Antibody mutations at a helical surface of TrbC

The surface covered by this antibody Fv was a largely helical patch of TrbC, a protein from Gammaproteobacteria, where aromatic and aliphatic side chains lay among charged and polar ones. Every structure and outcome here was computed, and none was checked by experiment.

Target sequence: MMDSMLPPAGNDAGWQEKARAMIQALVFSLVYKCRREGTVMSQRTIQAHLPLRAIAKLYIQSVEQQWHEDAQLPLKNYLGTLSGFDLAKVDSPEEWATTALDQHGFLIQQFTRMLALFNDT

Starting antibody: VH: QVQLRESGPGLVKPSQTLSLTCTVSGDPVSNLVYVWNWIRQRPGRGLEWIGYINGSEITLYNPSLRSRIAISLETAKNQLSLRLSSVSAADTAIYYCARGIYGRSGGNFFTYIEFWGQGTLVTVSS VL: DIQMTQSPSSLSASVGDRVTITCRASHNIENKLNWYQQKPGKAPKLLIYAASNLQSGVPSRFSGSGSRTDFTLTISSLQPEDFAAYYCQQRGSNSYTFGQGTRLEIK

Co-folded model of the target and the binder:
């Protein structure tokens, strides 16, 4: 299902794997969080958590509240795909590598374009 | 089409804070796919990047100016702002805001500036 | 941080000439190099991004090449509207750095 929403693999198939990791991290962690907190998950919930700051906060929360590994590990894995990202500094946005910021920004851009193709606005 | 227009005081006294706004039409400044830049150009000189703010409100500043810069978004007015503290004559310049976008080539991720405002002159003088 | 050196700083050419402007980075910036054109009294305009990709609406007489530290902007046949300043710009590490510019003038 997720693969049908991404462009076909090409010369640069590596970014599609990273985009898949981002989507998996958001879906698994937010489904878990919403069930835990008694809230309703929606597309708006996913969009609100696209900022890297929001993903970082989810990861921090998952560690502090000892979330099940099925919700925590996808967050850790996605952050591990970010070039130059130091997980030990996940709570320090001012120290995040610019290569990680550019990678994440590009992935958001692709995800946003994909959503626009499937939604009338 | 996106349009950007800088506005500010025109004249600022030394040691004061320079404050500029950039009004954006055509796109929300909160759109996560964009990076919003400030660039300046001293009279008769080349371009100097000041800094940017991205859709996650993370800022990156030119190291030579970092201690004096604050860039922020004002989403209600669809604006971005620049504050540059403790100005001197060296800060006299045309100031541009500019929209950047994320790109990829090979295994590399980067940003580039695709649209520029018209610029506004700020003179620092007694 | 990363220094960008453009060459030449100025040059004179005639309509129809082939012109080459170079940009050299002090460190490997891969292909994270953009080219901008600025006409007098106007804001800069993007010509080329990621060393070699032509921006939409830019005439095909403009091309870019290079990687790592050495980059070239080529204008294959100058037109009257091409007389302007040209700037390279890098995004290789944690800031943007512009070259000092190349002023292209009518001979």
């Amino acid at each position: 299902m997720m693969d049908s929403m991404l462009p076909p693999a090409g010369n640069d198939a590596g970014w599609q794997e990273k985009a898949r990791a981002m989507i998996q991290a958001l879906v698994f962690s937010l489904v878990y969080k919403c069930r835990r907190e008694g809230t309703v998950m929606s597309q708006r919930t996913i969009q609100a958590h696209l900022p890297l700051r929001a993903i970082a906060k989810l990861y921090i929360q998952s560690v502090e509240q000892q979330w099940h590994e099925d919700a925590q590990l996808p967050l850790k894995n996605y952050l591990g795909t970010l070039s130059g990202f130091d997980l030990a500094k996940v709570d320090s946005p001012e120290e995040w590598a610019t290569t990680a910021l550019d990678q994440h920004g590009f992935l958001i851009q692709q995800f946003t374009r994909m959503l626009a193709l499937f939604n009338d606005t | 089409q996106v349009q950007l227009r800088e506005s500010g005081p025109g004249l600022v006294k030394p040691s004061q804070t320079l404050s500029l706004t950039c009004t954006v039409s055509g796109d929300p400044v909160s759109n996560l796919v964009y990076v919003w830049n400030w660039i300046r150009q001293r009279p008769g000189r080349g371009l100097e990047w000041i800094g940017y703010i991205n859709g996650s409100e993370i800022t990156l500043y030119n190291p030579s100016l970092r201690s004096r810069i604050a860039i922020s978004l004002e989403t209600a007015k669809n604006q971005l702002s620049l504050r540059l503290s403790s100005v001197s004559a060296a800060d006299t310049a045309i100031y541009y805001c500019a929209r950047g976008i994320y790109g990829r080539s090979g295994g590399n991720f980067f940003t580039y500036i695709e649209f520029w405002g018209q610029g506004t002159l700020v003179t620092v003088s007694s | 941080d990363i220094q960008m050196t453009q060459s030449p700083s100025s040059l004179s050419a005639s309509v129809g000439d082939r012109v080459t402007i170079t940009c050299r980075a002090s460190h490997n910036i891969e292909n994270k190099l953009n080219w901008y054109q600025q006409k007098p009294g106007k804001a800069p305009k993007l010509l080329i991004y990621a060393a070699s990709n032509l921006q939409s609406g830019v005439p095909s007489r403009f091309s870019g090449s290079g990687s790592r530290t050495d980059f070239t902007l080529t204008i294959s046949s100058l037109q009257p509207e091409d007389f302007a300043a040209y700037y390279c710009q890098q995004r290789g590490s944690n800031s943007y750095t512009f070259g000092q510019g190349t002023r292209l003038e009518i001979k």

Antibody residues carry HC or LC, for heavy or light chain, and are numbered sequentially along each chain. Residues without a prefix belong to TrbC. Each variant was built on and compared with the baseline, the best design up to that point.

1. We begin with HC Y52H + HC Y102I + HC G106Y. HC Y102 lay against D102, G105 and F106, its backbone hydrogen-bonded to Q109, while HC Y52 grazed D102 and HC G106 grazed D12. The variant ranked far lower and could not be placed reliably on the target. Losing the well-seated tyrosine ring was a plausible cause, though the other mutations may have contributed.

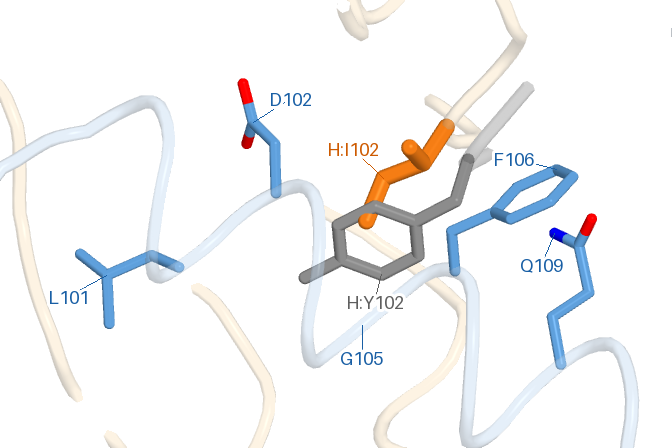
HC Y102I beside target D102, G105, F106 and Q109, with the old side chain gray, the new one orange and target residues blue. Dashes in these pictures mark polar contacts in a single prediction; only those that persist from model to model count as bonds in the text.

2. HC I58L shifted the branch point of a side chain resting on R53, W96 and L101. The prediction came out about level, so the baseline stayed. Leucine kept R53 and W96 but lost L101, while the backbone of HC E57 gained a hydrogen bond to R53. Those changes may have offset each other.

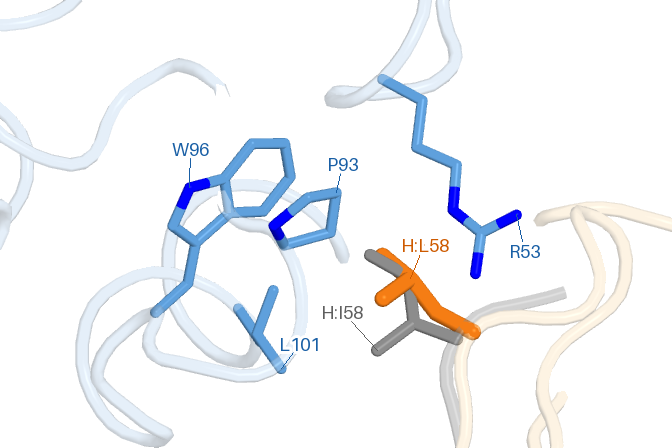
HC I58L with target R53, P93, W96 and L101.

3. Next came HC V33T + HC F109Q + LC S93H. HC V33 touched Q109 and T112, HC F109 in CDR-H3 nestled among W15, D102, Q103 and F106, and the backbone of LC S93 hydrogen-bonded to T98. By the model, this variant was far less likely to bind. No dependable complex emerged. Removing a ring from between target aromatics was one suspect, but it was not tested alone here.

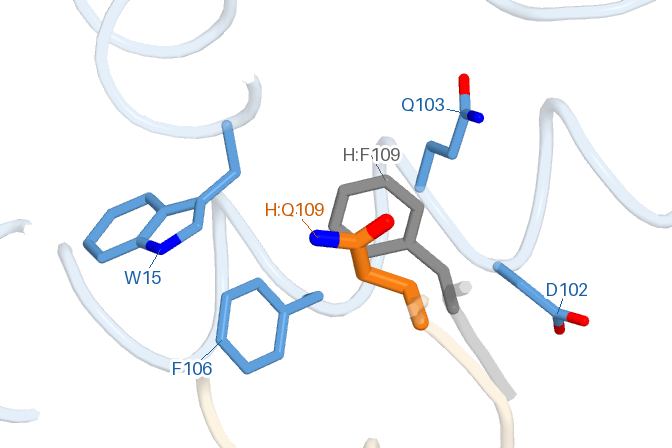
HC F109Q among target W15, D102, Q103 and F106.

4. HC G103A + HC F110L altered CDR-H3 residues that only brushed F106 and D102, respectively. The pair ranked higher and became the baseline. The new side chains touched those same residues just as lightly, so contacts did not explain the gain. Alanine may have steadied the loop, being less flexible than glycine, but neither mutation was tried separately.

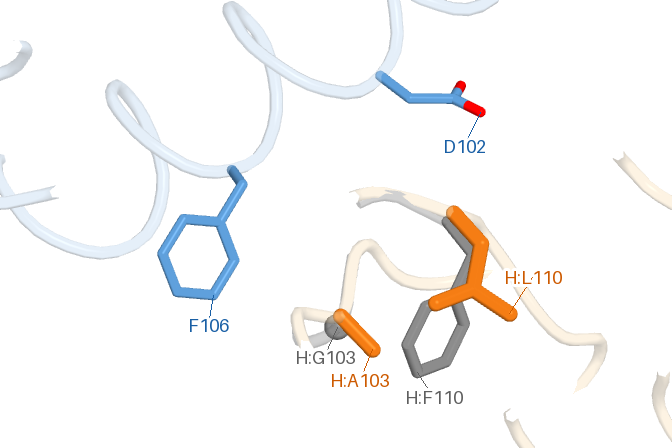
HC G103A + HC F110L near target D102 and F106.

5. HC S56D put a negative charge in CDR-H2, where serine had leaned on P51. It came out ahead in the prediction and was kept. Aspartate retained P51, lay against R53 and formed a salt bridge with it. It also hydrogen-bonded to the backbone of L52 and R53, and to R53 through its own backbone. A short carboxylate apparently suited both the positive charge and the exposed main chain.

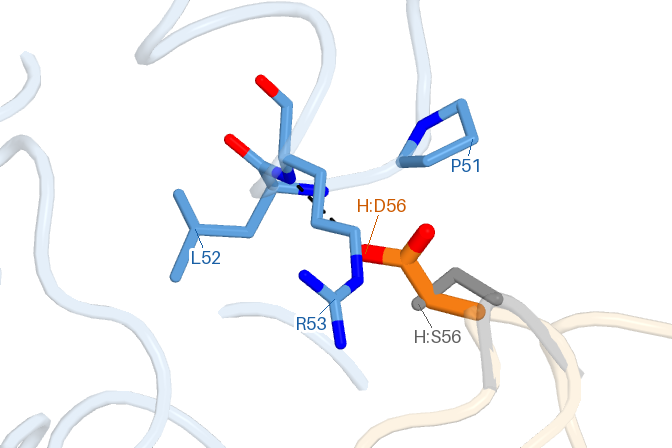
HC S56D beside target P51, L52 and R53.

6. In HC L60K + LC N53T + LC R91V, the old HC L60 rested on T98, LC R91 made a salt bridge with D102, and LC N53 had no lasting contact. This variant was more likely to bind, by the model, and all three mutations entered the baseline.

The lysine hydrogen-bonded to the backbone of E94 and W96, while neither new LC residue engaged the target. HC Y52 gained a hydrogen bond to T98 and HC I58 reached P93, although HC R104 lost a bond to the D12 backbone. The new contacts may have outweighed this loss and that of the salt bridge, but no single mutation could be credited.

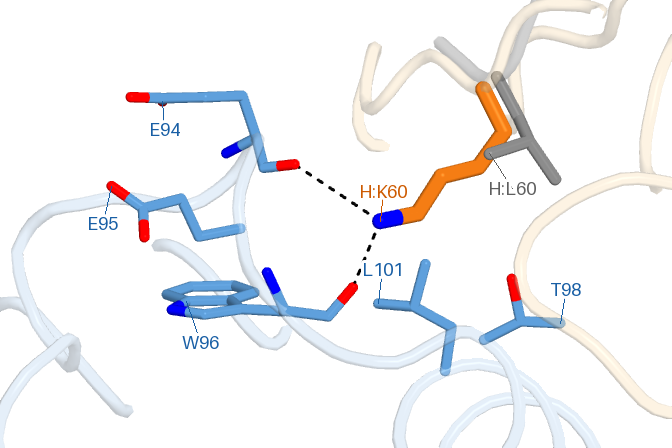
HC L60K with target E94, W96 and T98.

7. HC F109R, on its own, replaced the ring lying among W15, D102, Q103 and F106. It ranked far below the baseline. Arginine kept those neighbors and even added a salt bridge to D12. Elsewhere, HC I101 gained contact with Q109 and HC R104 lost W15. A flexible, charged chain probably fitted this partly aromatic site less well than a ring.

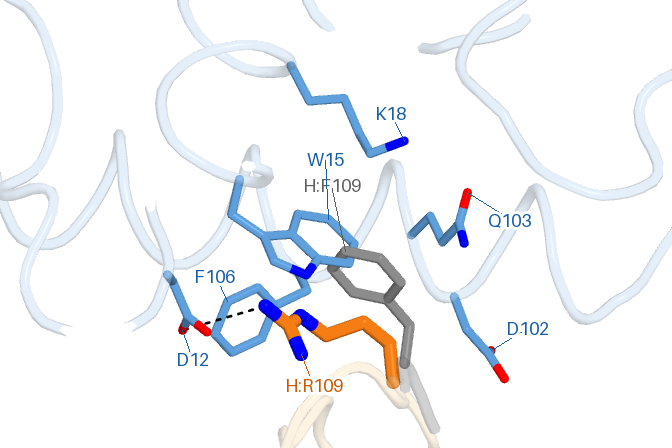
HC F109R with target D12, W15, D102, Q103 and F106.

8. HC V33L + HC F109Y enlarged the valine touching I108 and Q109 and added a hydroxyl to the ring beside W15 and F106. The ranking hardly moved, and the baseline stood. Both residues kept their partners, and tyrosine also reached K18. Preserving the aromatic ring probably explained why this change was tolerated where arginine was not.

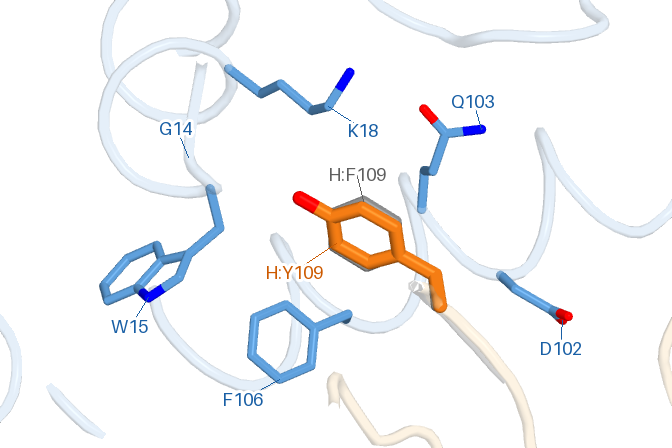
HC F109Y with target W15, K18, D102, Q103 and F106.

9. HC Y52E + HC F109D put acids in place of the tyrosine bonded to T98 and the phenylalanine beside W15, D102 and F106. The variant came out far behind in the prediction, with no trustworthy binding position. Lost aromatic surface and repulsion from D102 were both plausible reasons, and the two mutations could not be disentangled.

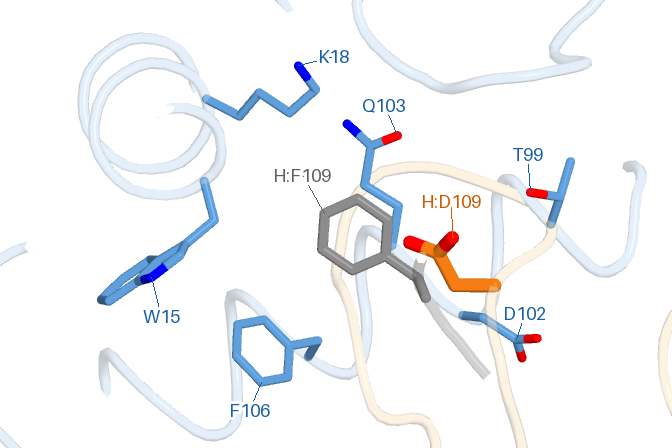
HC F109D near target W15, D102 and F106, with the variant overlaid on the earlier design's pose.

10. Then came HC D56W + HC K60I + HC F109N. The aspartate gripped L52 and R53, the lysine bonded to the E94 and W96 backbone, and the phenylalanine sat against W15 and F106. By the model, binding became far less likely, and the complex was too uncertain to read. Stripping polar bonds and an aromatic contact together probably removed too much support.

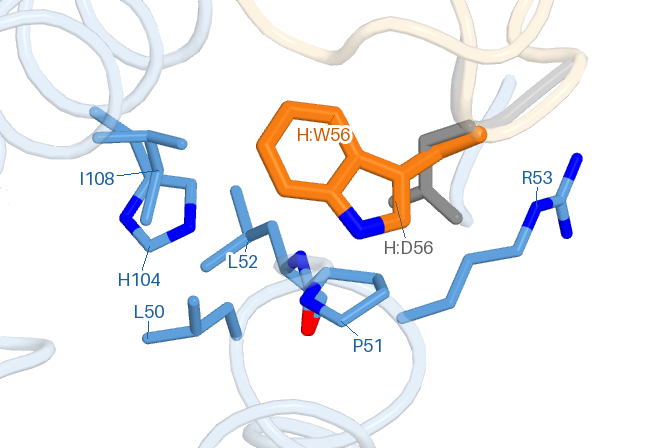
HC D56W near target P51, L52 and R53, with the variant superimposed on the earlier design's pose.

11. HC L32F + HC D56Y + HC Y102M changed every heavy-chain CDR. HC L32 touched L50, P51 and I108, HC D56 paired with R53, and HC Y102 lay along D102, G105 and F106. The combination ranked much lower, and its placement was unreliable. Tyrosine could not supply the acid's charge, nor methionine a flat ring, and either may have mattered.

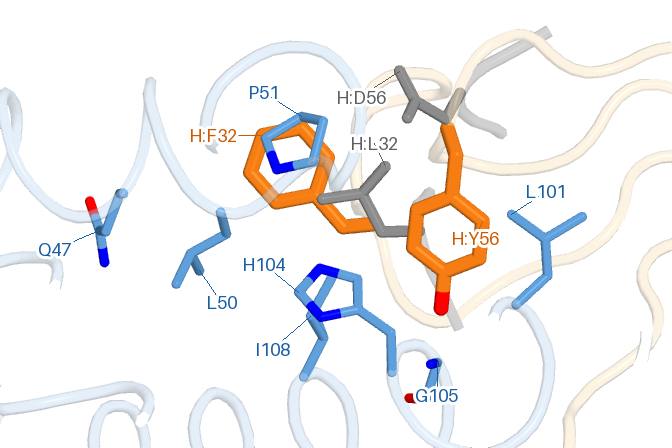
HC D56Y + HC L32F near target L50, P51 and I108.

12. HC L32D + HC D56Q + HC R104N replaced the leucine against L50, P51 and I108, the aspartate paired with R53, and an arginine that touched W15 and F106 and paired with D12. This variant came out behind in the prediction. Both salt bridges disappeared, HC D32 kept only I108, and HC Q56 no longer bonded to the target's backbone. The hydrogen bonds from HC Y52 and HC E57 also went. Poorer charge pairing and less hydrophobic contact probably both contributed.

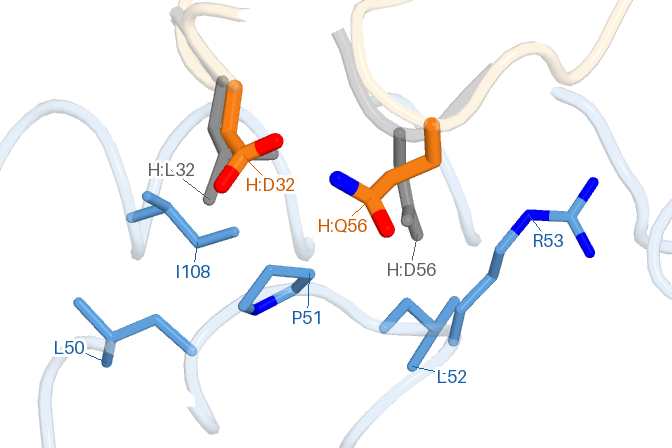
HC D56Q + HC L32D beside target L50, P51, R53 and I108.

13. For HC V33P + HC Y102F + HC A103V, the original valine touched I108 and Q109, the tyrosine covered D102, G105 and F106, and the alanine skimmed F106. The result ranked far lower. Yet phenylalanine kept the tyrosine's contacts, the new valine still skimmed F106, and proline lost only I108. So small a change in contacts left the drop unexplained, although proline or the bulkier valine may have strained a loop.

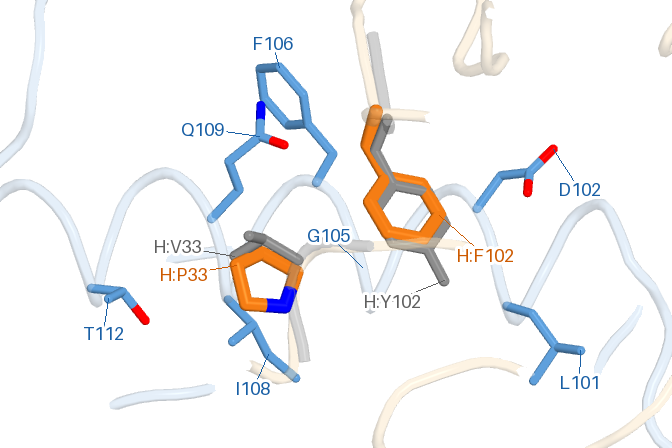
HC Y102F + HC V33P with target D102, G105, F106, I108 and Q109.

14. HC L32F + LC Y96I exchanged the leucine on L50, P51 and I108 and a tyrosine at the edge of T98 and D102. The model judged this pair less likely to bind. Phenylalanine lost L50, and isoleucine made no stable contact. HC V33 also lost I108, and HC Y52 its bond to T98. Either mutation could have nudged these neighbors out of place.

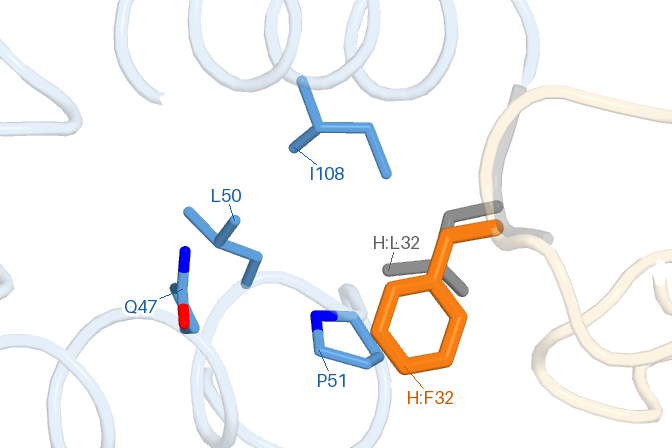
HC L32F beside target L50, P51 and I108.

15. HC I58V + HC K60P shortened the side chain on P93, W96 and L101 and replaced the lysine bonded to the E94 and W96 backbone. It ranked lower. Valine missed P93, and proline lay against T98 and L101 without the lysine's bonds. At T98, a hydrogen bond from the LC S93 backbone replaced that from HC Y52. The added packing apparently did not repay the losses.

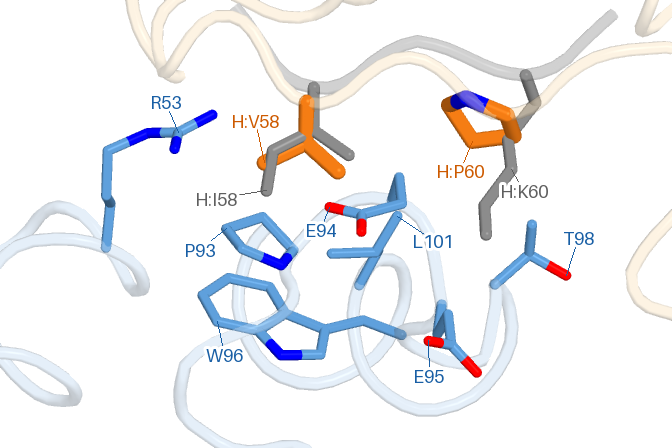
HC I58V + HC K60P with target P93, E94, W96, T98 and L101.

The best design was therefore variant 6, carrying HC S56D + HC L60K + HC G103A + HC F110L + LC N53T + LC R91V. It ranked far above the starting antibody, and its interface was predicted with confidence.

Final antibody: VH: QVQLRESGPGLVKPSQTLSLTCTVSGDPVSNLVYVWNWIRQRPGRGLEWIGYINGDEITKYNPSLRSRIAISLETAKNQLSLRLSSVSAADTAIYYCARGIYARSGGNFLTYIEFWGQGTLVTVSS VL: DIQMTQSPSSLSASVGDRVTITCRASHNIENKLNWYQQKPGKAPKLLIYAASTLQSGVPSRFSGSGSRTDFTLTISSLQPEDFAAYYCQQVGSNSYTFGQGTRLEIK

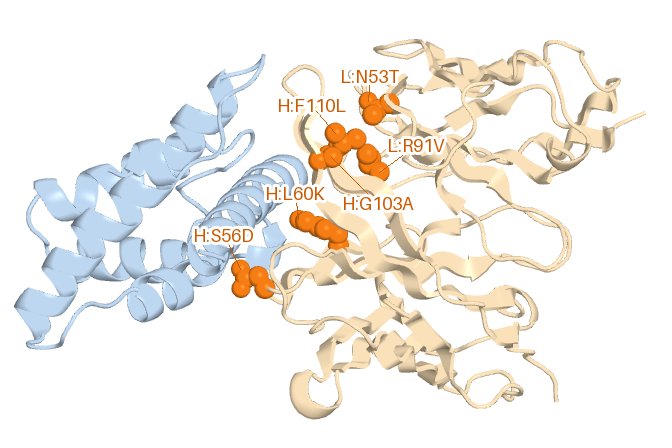
The whole final complex, with TrbC pale blue, the antibody pale orange and side chains that differ from the start as orange spheres.

So what did this target want? Where single mutations gave clear evidence, the predictions favored a short acid at HC 56, facing R53 and the adjacent backbone, and an aromatic ring at HC 109, against W15 and F106. Phenylalanine or tyrosine served there, and isoleucine or leucine served at HC 58, over W96.

With less certainty, because mutations came in groups, they favored lysine at HC 60 for the E94 and W96 backbone, tyrosine at HC 102 along G105 and F106, and arginine at HC 104 for D12. Aliphatic residues suited HC 32 and HC 33 near I108, while HC Y52 and LC N94 supplied hydrogen bonds to T98. Alanine at HC 103 with leucine at HC 110 helped despite little contact.

The predictions argued against charged or small polar residues at HC 109, even with a new salt bridge on offer, and against giving up the acid at HC 56. More tentatively, they disfavored a ring or an acid at HC 32 and proline at HC 33 or HC 60.